A tryptophan on a loop between helices sits at the heart of this binding site, surrounded by other aromatic side chains. It belongs to an XkdX family protein from Bacillus, and the binder is an antibody Fv.

Target sequence: MKKLNFWVYALFYKWASTEMVKQAMGYNDCSAEDLAEGVAAHYITPEEFQEITGETYENYKNVMS

Starting design: VH: EVQLVESGGGLVQPGGSLRLSCAASGFTFGSAWMNWVRQAPGKGLEWVGFIRSKRFNYTTEYSTSVKGRFTISRDNSKNTLYLQMNSLRAEDTAVYYCARVSDHIGLEFWGQGTLVTVSS VL: DIQMTQSPSSLSASVGDRVTITCRASSSVKYIHWYQQKPGKAPKLLIYDTSSLESGVPSRFSGSGSGTDYTLTISSLQPEDFATYYCQQVQDRPPTFGQGTKLEIK

Structure prediction before any mutation:
Amino acid sequence: MKKLNFWVYALFYKWASTEMVKQAMGYNDCSAEDLAEGVAAHYITPEEFQEITGETYENYKNVMS
Amino acid sequence: EVQLVESGGGLVQPGGSLRLSCAASGFTFGSAWMNWVRQAPGKGLEWVGFIRSKRFNYTTEYSTSVKGRFTISRDNSKNTLYLQMNSLRAEDTAVYYCARVSDHIGLEFWGQGTLVTVSS
Amino acid sequence: DIQMTQSPSSLSASVGDRVTITCRASSSVKYIHWYQQKPGKAPKLLIYDTSSLESGVPSRFSGSGSGTDYTLTISSLQPEDFATYYCQQVQDRPPTFGQGTKLEIK
């Protein structure tokens, strides 16, 4: 199994909130690609992805493909 | 190489105070979330608490067994984590470890521990 | 708080044996971590998220389970595997450890 970004695990285990992850993205501590990997691995919901990035997971996945 | 070295343990009477230090090297300490974990002699592991980084306002959480008596702090300029222990009790006797939160919220990196003995 | 209960508390086995240690959570969790601790040393993380091996951990270690029931398996016991093993949940705060399983070599 591919190791994910810290913020994906922290969100999954509720050691971080979606607001903290959004702040972390602002600091470049994680990327939308990191979060998308979390969605694919079922650690992050598509709804959480959208709340954090402002973009739906389906749209992000289609544009990056 | 990540290194964590605890110090400050010793013998203290019930009701006393002690401050532990954890010197960190080999990683960006200021960005790390740090834990204290203790182990009473011959017993299992007990989480004491953690502290987040400066970017998240050094927020802390504690186990109920120590909340109100112990305070976790850090000095990022010295790469040092602290545990201030007040109102010590015999049941606080343990080896105290500092540990860095790894990416998967496990504890990959531990110090070797410092022994605190609370006894009359 | 989520209680983690390990079985057995201690176990004796011979080099080459297949060893299984269990961990039960008092309520359902998604994943657990496993640690190895040798006398006088800090714990060492072996397995994260139930089944993912930490870097440098031999492939004879494996983990499985879901919900409340989890296992750590050593497929062919080696002399260096003599230690105490702990499971941990980090889903709910406080993160809690099992009471430990001491593995002794016959």

All structures and binding outcomes here come from computation, with nothing measured in a laboratory. Residues are numbered sequentially along each chain, without an antibody numbering scheme.

The tryptophan is target W15, initially enclosed by heavy-chain W33, F50 and I105 and light-chain R93 and P95. Each round makes changes to the template, the best design so far, which at first is the starting design.

What does heavy-chain R52G/S102Y/D103S do? It underperforms the template in silico. In CDR-H2, R52 hydrogen-bonds to the backbone of target W15 and rests against target M20, whereas glycine keeps no steady contact. In CDR-H3, position 102 only grazes target F6 either way, and serine at 103 trades target F6 for Y9. Light-chain Y48 and E54 pick up target K3, but light-chain R93 loses its hydrogen bond to the target K14 backbone. A looser hold on the tryptophan's loop may outweigh the gains.

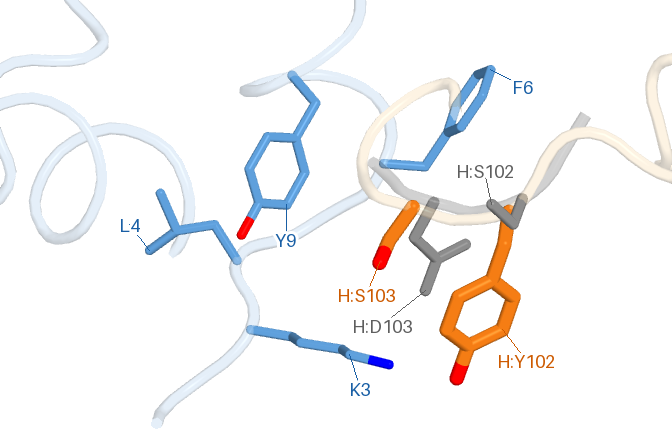
Heavy-chain S102Y/D103S near target K3, F6 and Y9, with old side chains gray, new ones orange and target residues blue. Throughout, dashed lines are the polar contacts of just the one model drawn; the discussion ignores those that don't recur across predictions.

How does heavy-chain R52F/S102M/D103Y compare with the template? It too underperforms in silico. Phenylalanine preserves the packing against target M20 but cannot donate arginine's hydrogen bond, and light-chain R93 again loses its bond to target K14. Methionine merely brushes target F6, while tyrosine reaches target K3 and Y9. Extra packing appears elsewhere, yet it seemingly cannot replace the backbone bonds.

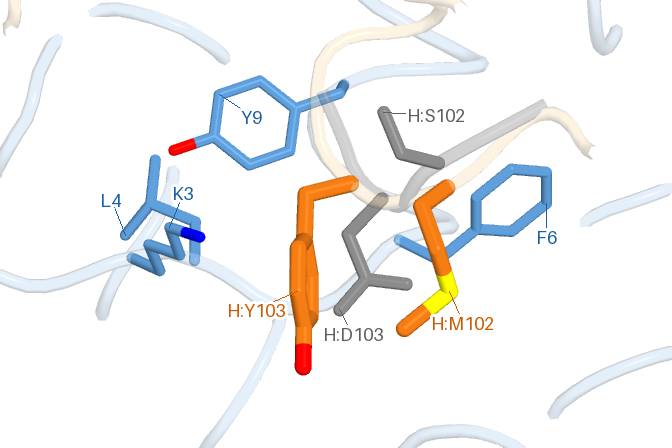
Heavy-chain S102M/D103Y beside target K3, F6 and Y9.

What follows from heavy-chain N35Q/I105D with light-chain D49T? The variant underperforms badly in silico, and no reliable complex emerges. In the template, heavy-chain N35 hardly reaches target W15, but I105 nestles among target F6, Y9, A10, Y13 and W15, and light-chain D49 hydrogen-bonds to target Y13 and Y43. Burying a charge among rings and removing those bonds are both plausible costs.

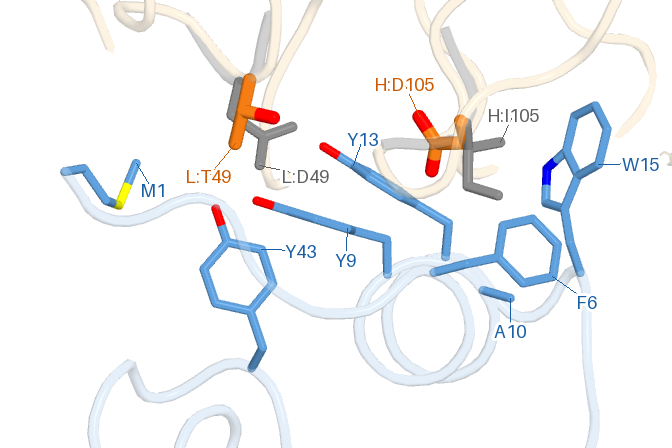
Heavy-chain I105D and light-chain D49T, overlaid on the template's pose, with target F6, Y9, Y13, W15 and Y43.

How does heavy-chain W33F/R55H fare alongside light-chain V90W? In silico it underperforms by a wide margin. Its placement is too uncertain to show new contacts. In the template, W33 of CDR-H1 spans target F6, W7 and W15, R55 of CDR-H2 forms a salt bridge with target D29, and V90 of CDR-L3 fits against target Y13. A smaller ring, a lost charge or added bulk could each be responsible.

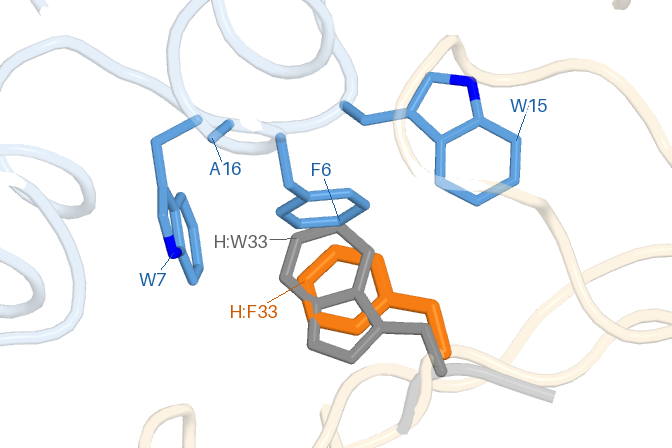
Heavy-chain W33F among target F6, W7, W15 and A16.

What if heavy-chain R52L joins light-chain Y31R/V90A? The result greatly underperforms in silico. Leucine loses the bond to the target W15 backbone and scarcely meets target M20. Arginine in CDR-L1 keeps tyrosine's packing against target F12 and Y13 and now hydrogen-bonds to target Y43. Alanine retains the backbone bond to target W15 but no longer reaches target Y13, and heavy-chain D103 leaves target F6. The damage may well be shared.

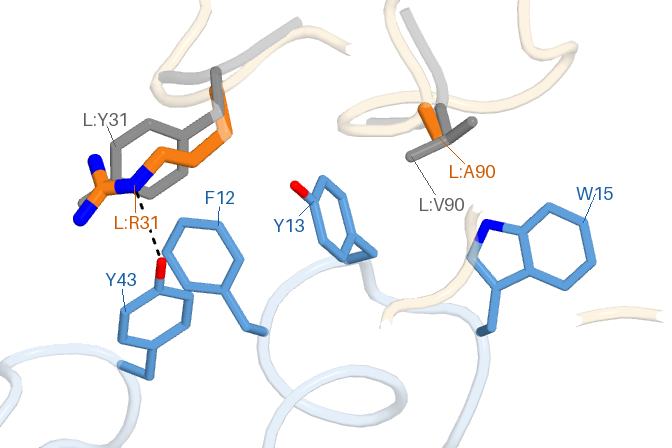
Light-chain Y31R/V90A with target F12, Y13, W15 and Y43.

What does light-chain D49T do alone? It underperforms severely in silico. The CDR-L2 aspartate hydrogen-bonds to target Y13 and Y43, whereas threonine only skims target M1 and Y9. Light-chain V90 also loses its backbone bond to target W15, although heavy-chain N35 and V101 settle against that tryptophan. A carboxylate is a good acceptor for tyrosine hydroxyls, which probably explains its value. This change alone could account for the third round, so the cost of heavy-chain I105D remains unknown.

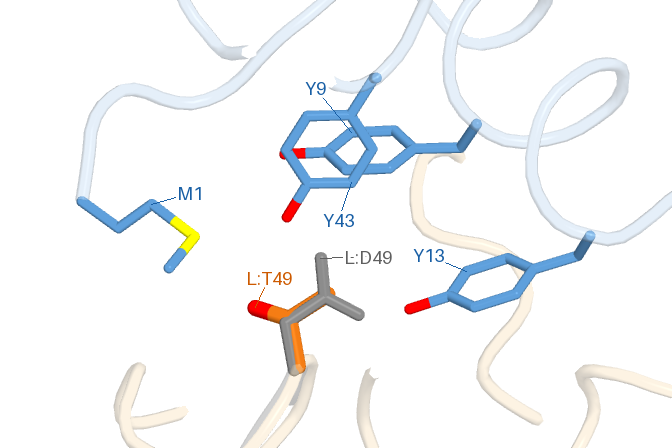
Light-chain D49T near target M1, Y9, Y13 and Y43.

Where does heavy-chain D103T with light-chain S52V/V90W lead? It heavily underperforms the template in silico. Threonine keeps target F6 and adds K3 and Y9, while valine firms up a marginal contact with target M1. The new tryptophan lies against target Y13 and W15, but the backbone bond from position 90 to target W15 disappears. Its bulk may displace CDR-L3, and more packing evidently need not mean a better design.

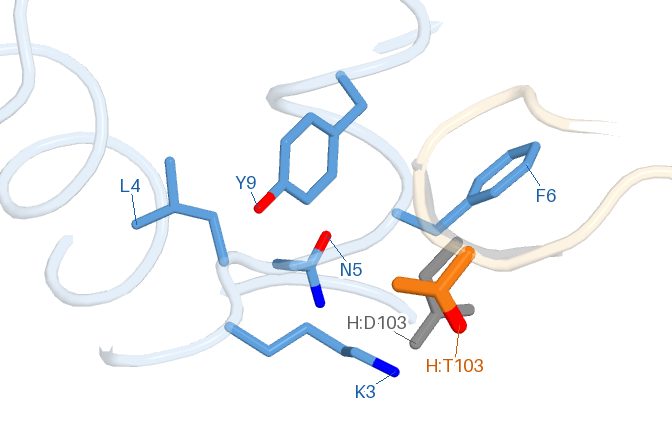
Heavy-chain D103T alongside target K3, F6 and Y9.

What comes of reversing a charge with heavy-chain D103K? The variant underperforms in silico. Both side chains lean on target F6, so the contacts do not explain the difference. Repulsion from nearby target K3 is one possibility.

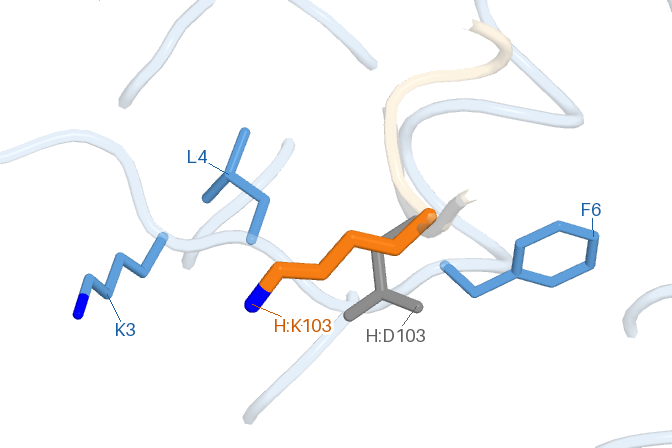
Heavy-chain D103K with target K3, L4 and F6.

How about heavy-chain V101F/D103Y with light-chain Y31W? This combination outperforms the template in silico and replaces it, so all three changes carry forward. Phenylalanine packs against target W15, which valine hardly reaches, and tyrosine at 103 extends from target F6 to K3 and Y9. The light-chain tryptophan keeps target Y43 but, in this model, gives up F12 and Y13. Heavy-chain W47 also meets target W15, and light-chain H33 meets target Y13. Fuller aromatic packing probably helps, though no single change can take the credit, and D103Y also appears in the unsuccessful second round.

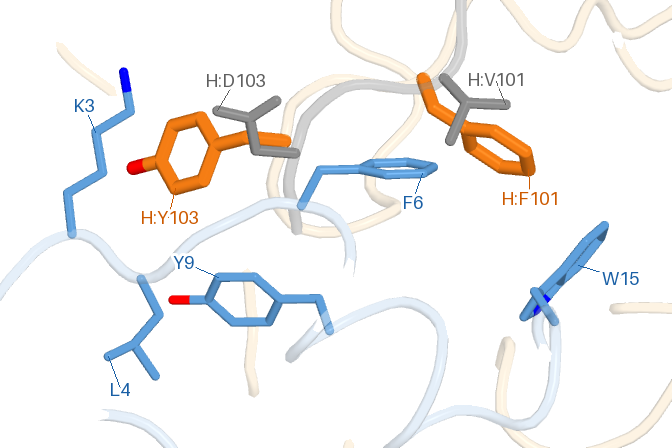
Heavy-chain V101F/D103Y beside target K3, F6, Y9 and W15.

On this template, what does heavy-chain S102D/Y103R with light-chain D49A do? It underperforms sharply in silico. Position 102 stays peripheral, and arginine at 103 keeps target K3, a like charge, while losing F6 and Y9. Alanine touches target M1 instead of bonding to target Y13 and Y43. Light-chain W31 gains target Y9, but light-chain H33 loses target Y13. Given the result of D49T alone, the missing carboxylate is a likely contributor.

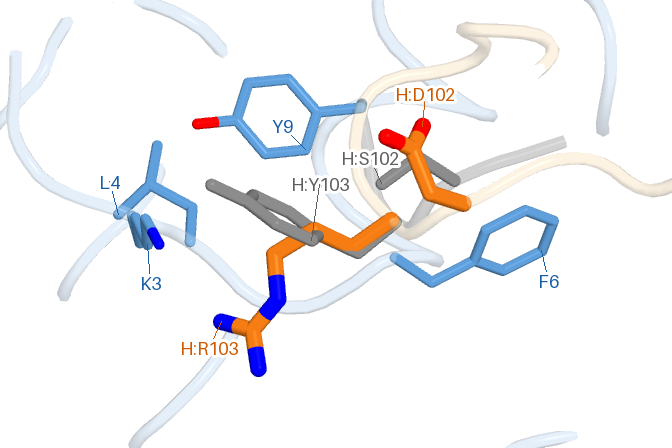
Heavy-chain S102D/Y103R near target K3, F6 and Y9.

What is the effect of heavy-chain R55Y? In silico, it underperforms by a long way. Tyrosine still lies against target Y27, and heavy-chain F101 gains target F6, but the salt bridge to target D29 is gone. The charge pair appears to matter in a way that ring packing cannot replace.

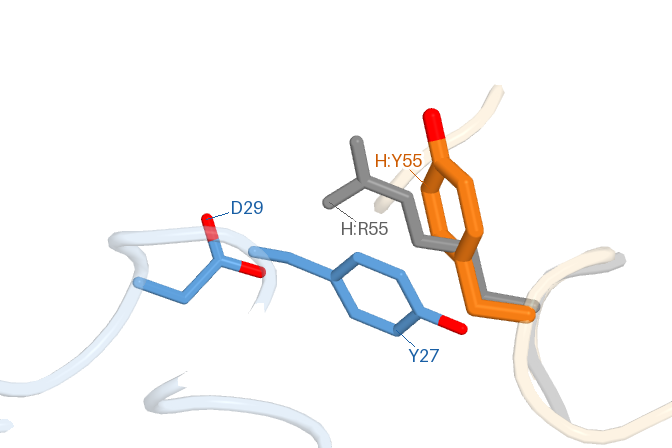
Heavy-chain R55Y with target Y27 and D29.

And heavy-chain R55F? It also greatly underperforms in silico, this time without a dependable model of the complex. Phenylalanine offers target D29 neither charge nor a hydrogen bond, which supports the same reading.

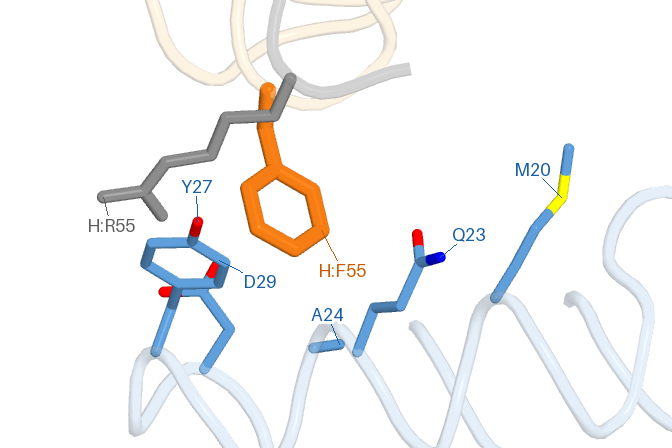
Heavy-chain R55F near target M20, Q23, Y27 and D29.

What happens with heavy-chain Y103D/H104N and light-chain V90T? The design underperforms in silico. Restoring aspartate keeps target F6 but forfeits K3 and Y9. Asparagine meets target Y9 as histidine does, and threonine, shaped much like valine, preserves the packing against target Y13 and the backbone bond to target W15. The lost tyrosine contacts are the most visible suspect, though the other changes may contribute.

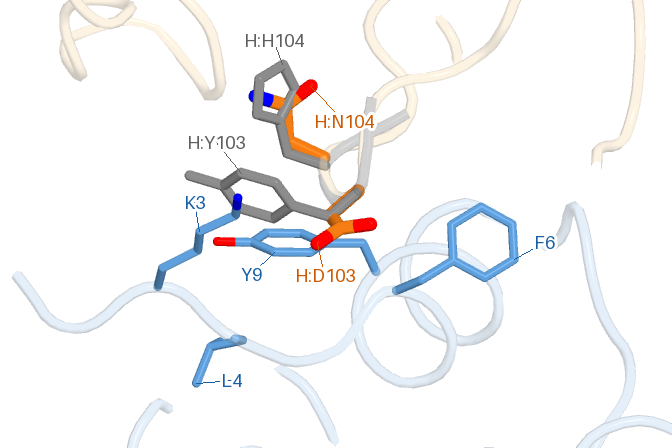
Heavy-chain Y103D/H104N beside target K3, F6 and Y9.

How does heavy-chain Y103F/I105F with light-chain V90R turn out? It underperforms drastically in silico and cannot be placed on the target with confidence. Position 103 loses only a hydroxyl, but I105 and V90, both next to target Y13 and W15 in the template, become much larger. Crowding is a reasonable guess.

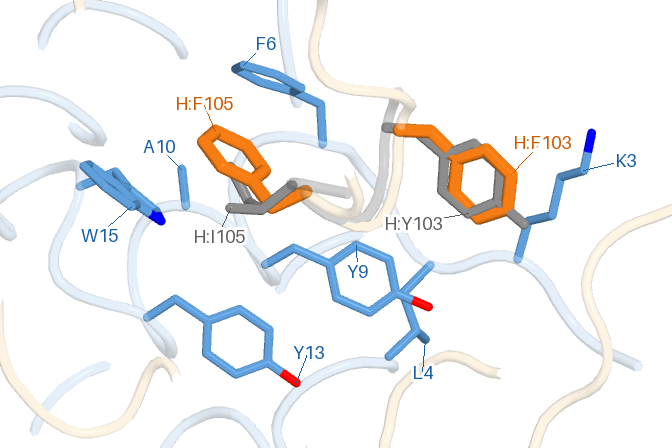
Heavy-chain Y103F/I105F with target K3, F6, Y9, A10, Y13 and W15.

What does heavy-chain I105T bring? It outperforms the template in silico and is kept. Threonine, branched like isoleucine but smaller, still fits against target F6, Y9, A10 and W15 while releasing Y13. Heavy-chain W33 gains target A16, and light-chain D92 forms a salt bridge with target K14. Light-chain V90 exchanges its backbone bond to target W15 for packing, and heavy-chain Y103 loses target F6. The smaller side chain may let the neighboring loops settle more favorably.

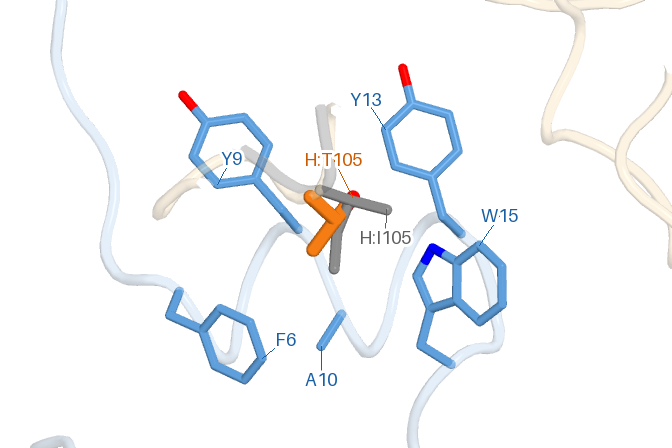
Heavy-chain I105T among target F6, Y9, A10, Y13 and W15.

The best design overall carries heavy-chain V101F/D103Y/I105T and light-chain Y31W. Its interface is predicted with confidence, and in it light-chain W31 lies against target F12 and Y13 as well as Y43.

Final design: VH: EVQLVESGGGLVQPGGSLRLSCAASGFTFGSAWMNWVRQAPGKGLEWVGFIRSKRFNYTTEYSTSVKGRFTISRDNSKNTLYLQMNSLRAEDTAVYYCARFSYHTGLEFWGQGTLVTVSS VL: DIQMTQSPSSLSASVGDRVTITCRASSSVKWIHWYQQKPGKAPKLLIYDTSSLESGVPSRFSGSGSGTDYTLTISSLQPEDFATYYCQQVQDRPPTFGQGTKLEIK

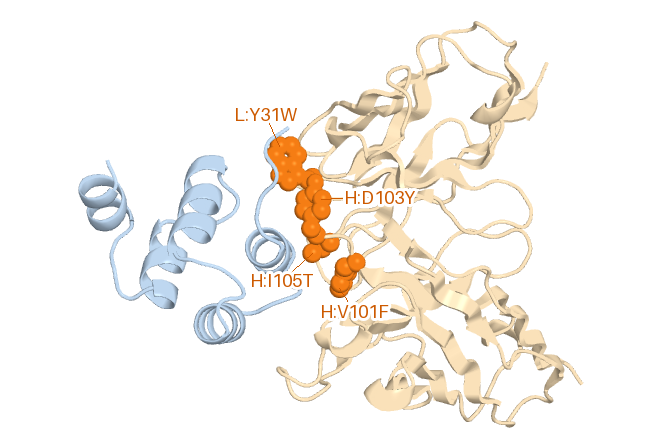
The whole final complex, with the target pale blue, the binder pale orange and the side chains that differ from the start as orange spheres.

For this target, the predictions favor an aromatic enclosure around its W15, held by specific polar contacts. The clearest requirements are aspartate at light-chain 49 for target Y13 and Y43, and arginine at heavy-chain 55 for target D29. Arginine at heavy-chain 52, bonding to the target W15 backbone, also looks worth keeping, though it is only changed in combination. Heavy-chain W33, F50 and F56 supply ring packing, and heavy-chain F101 and Y103 with light-chain W31 are favored as a set.

Compact, branched side chains seem to suit the center, with threonine preferred to isoleucine at heavy-chain 105 and valine retained at light-chain 90. The predictions argue against giving up the polar anchors for extra packing, against positive charge at heavy-chain 103 and, more tentatively, against bulk or charge at heavy-chain 105 and light-chain 90.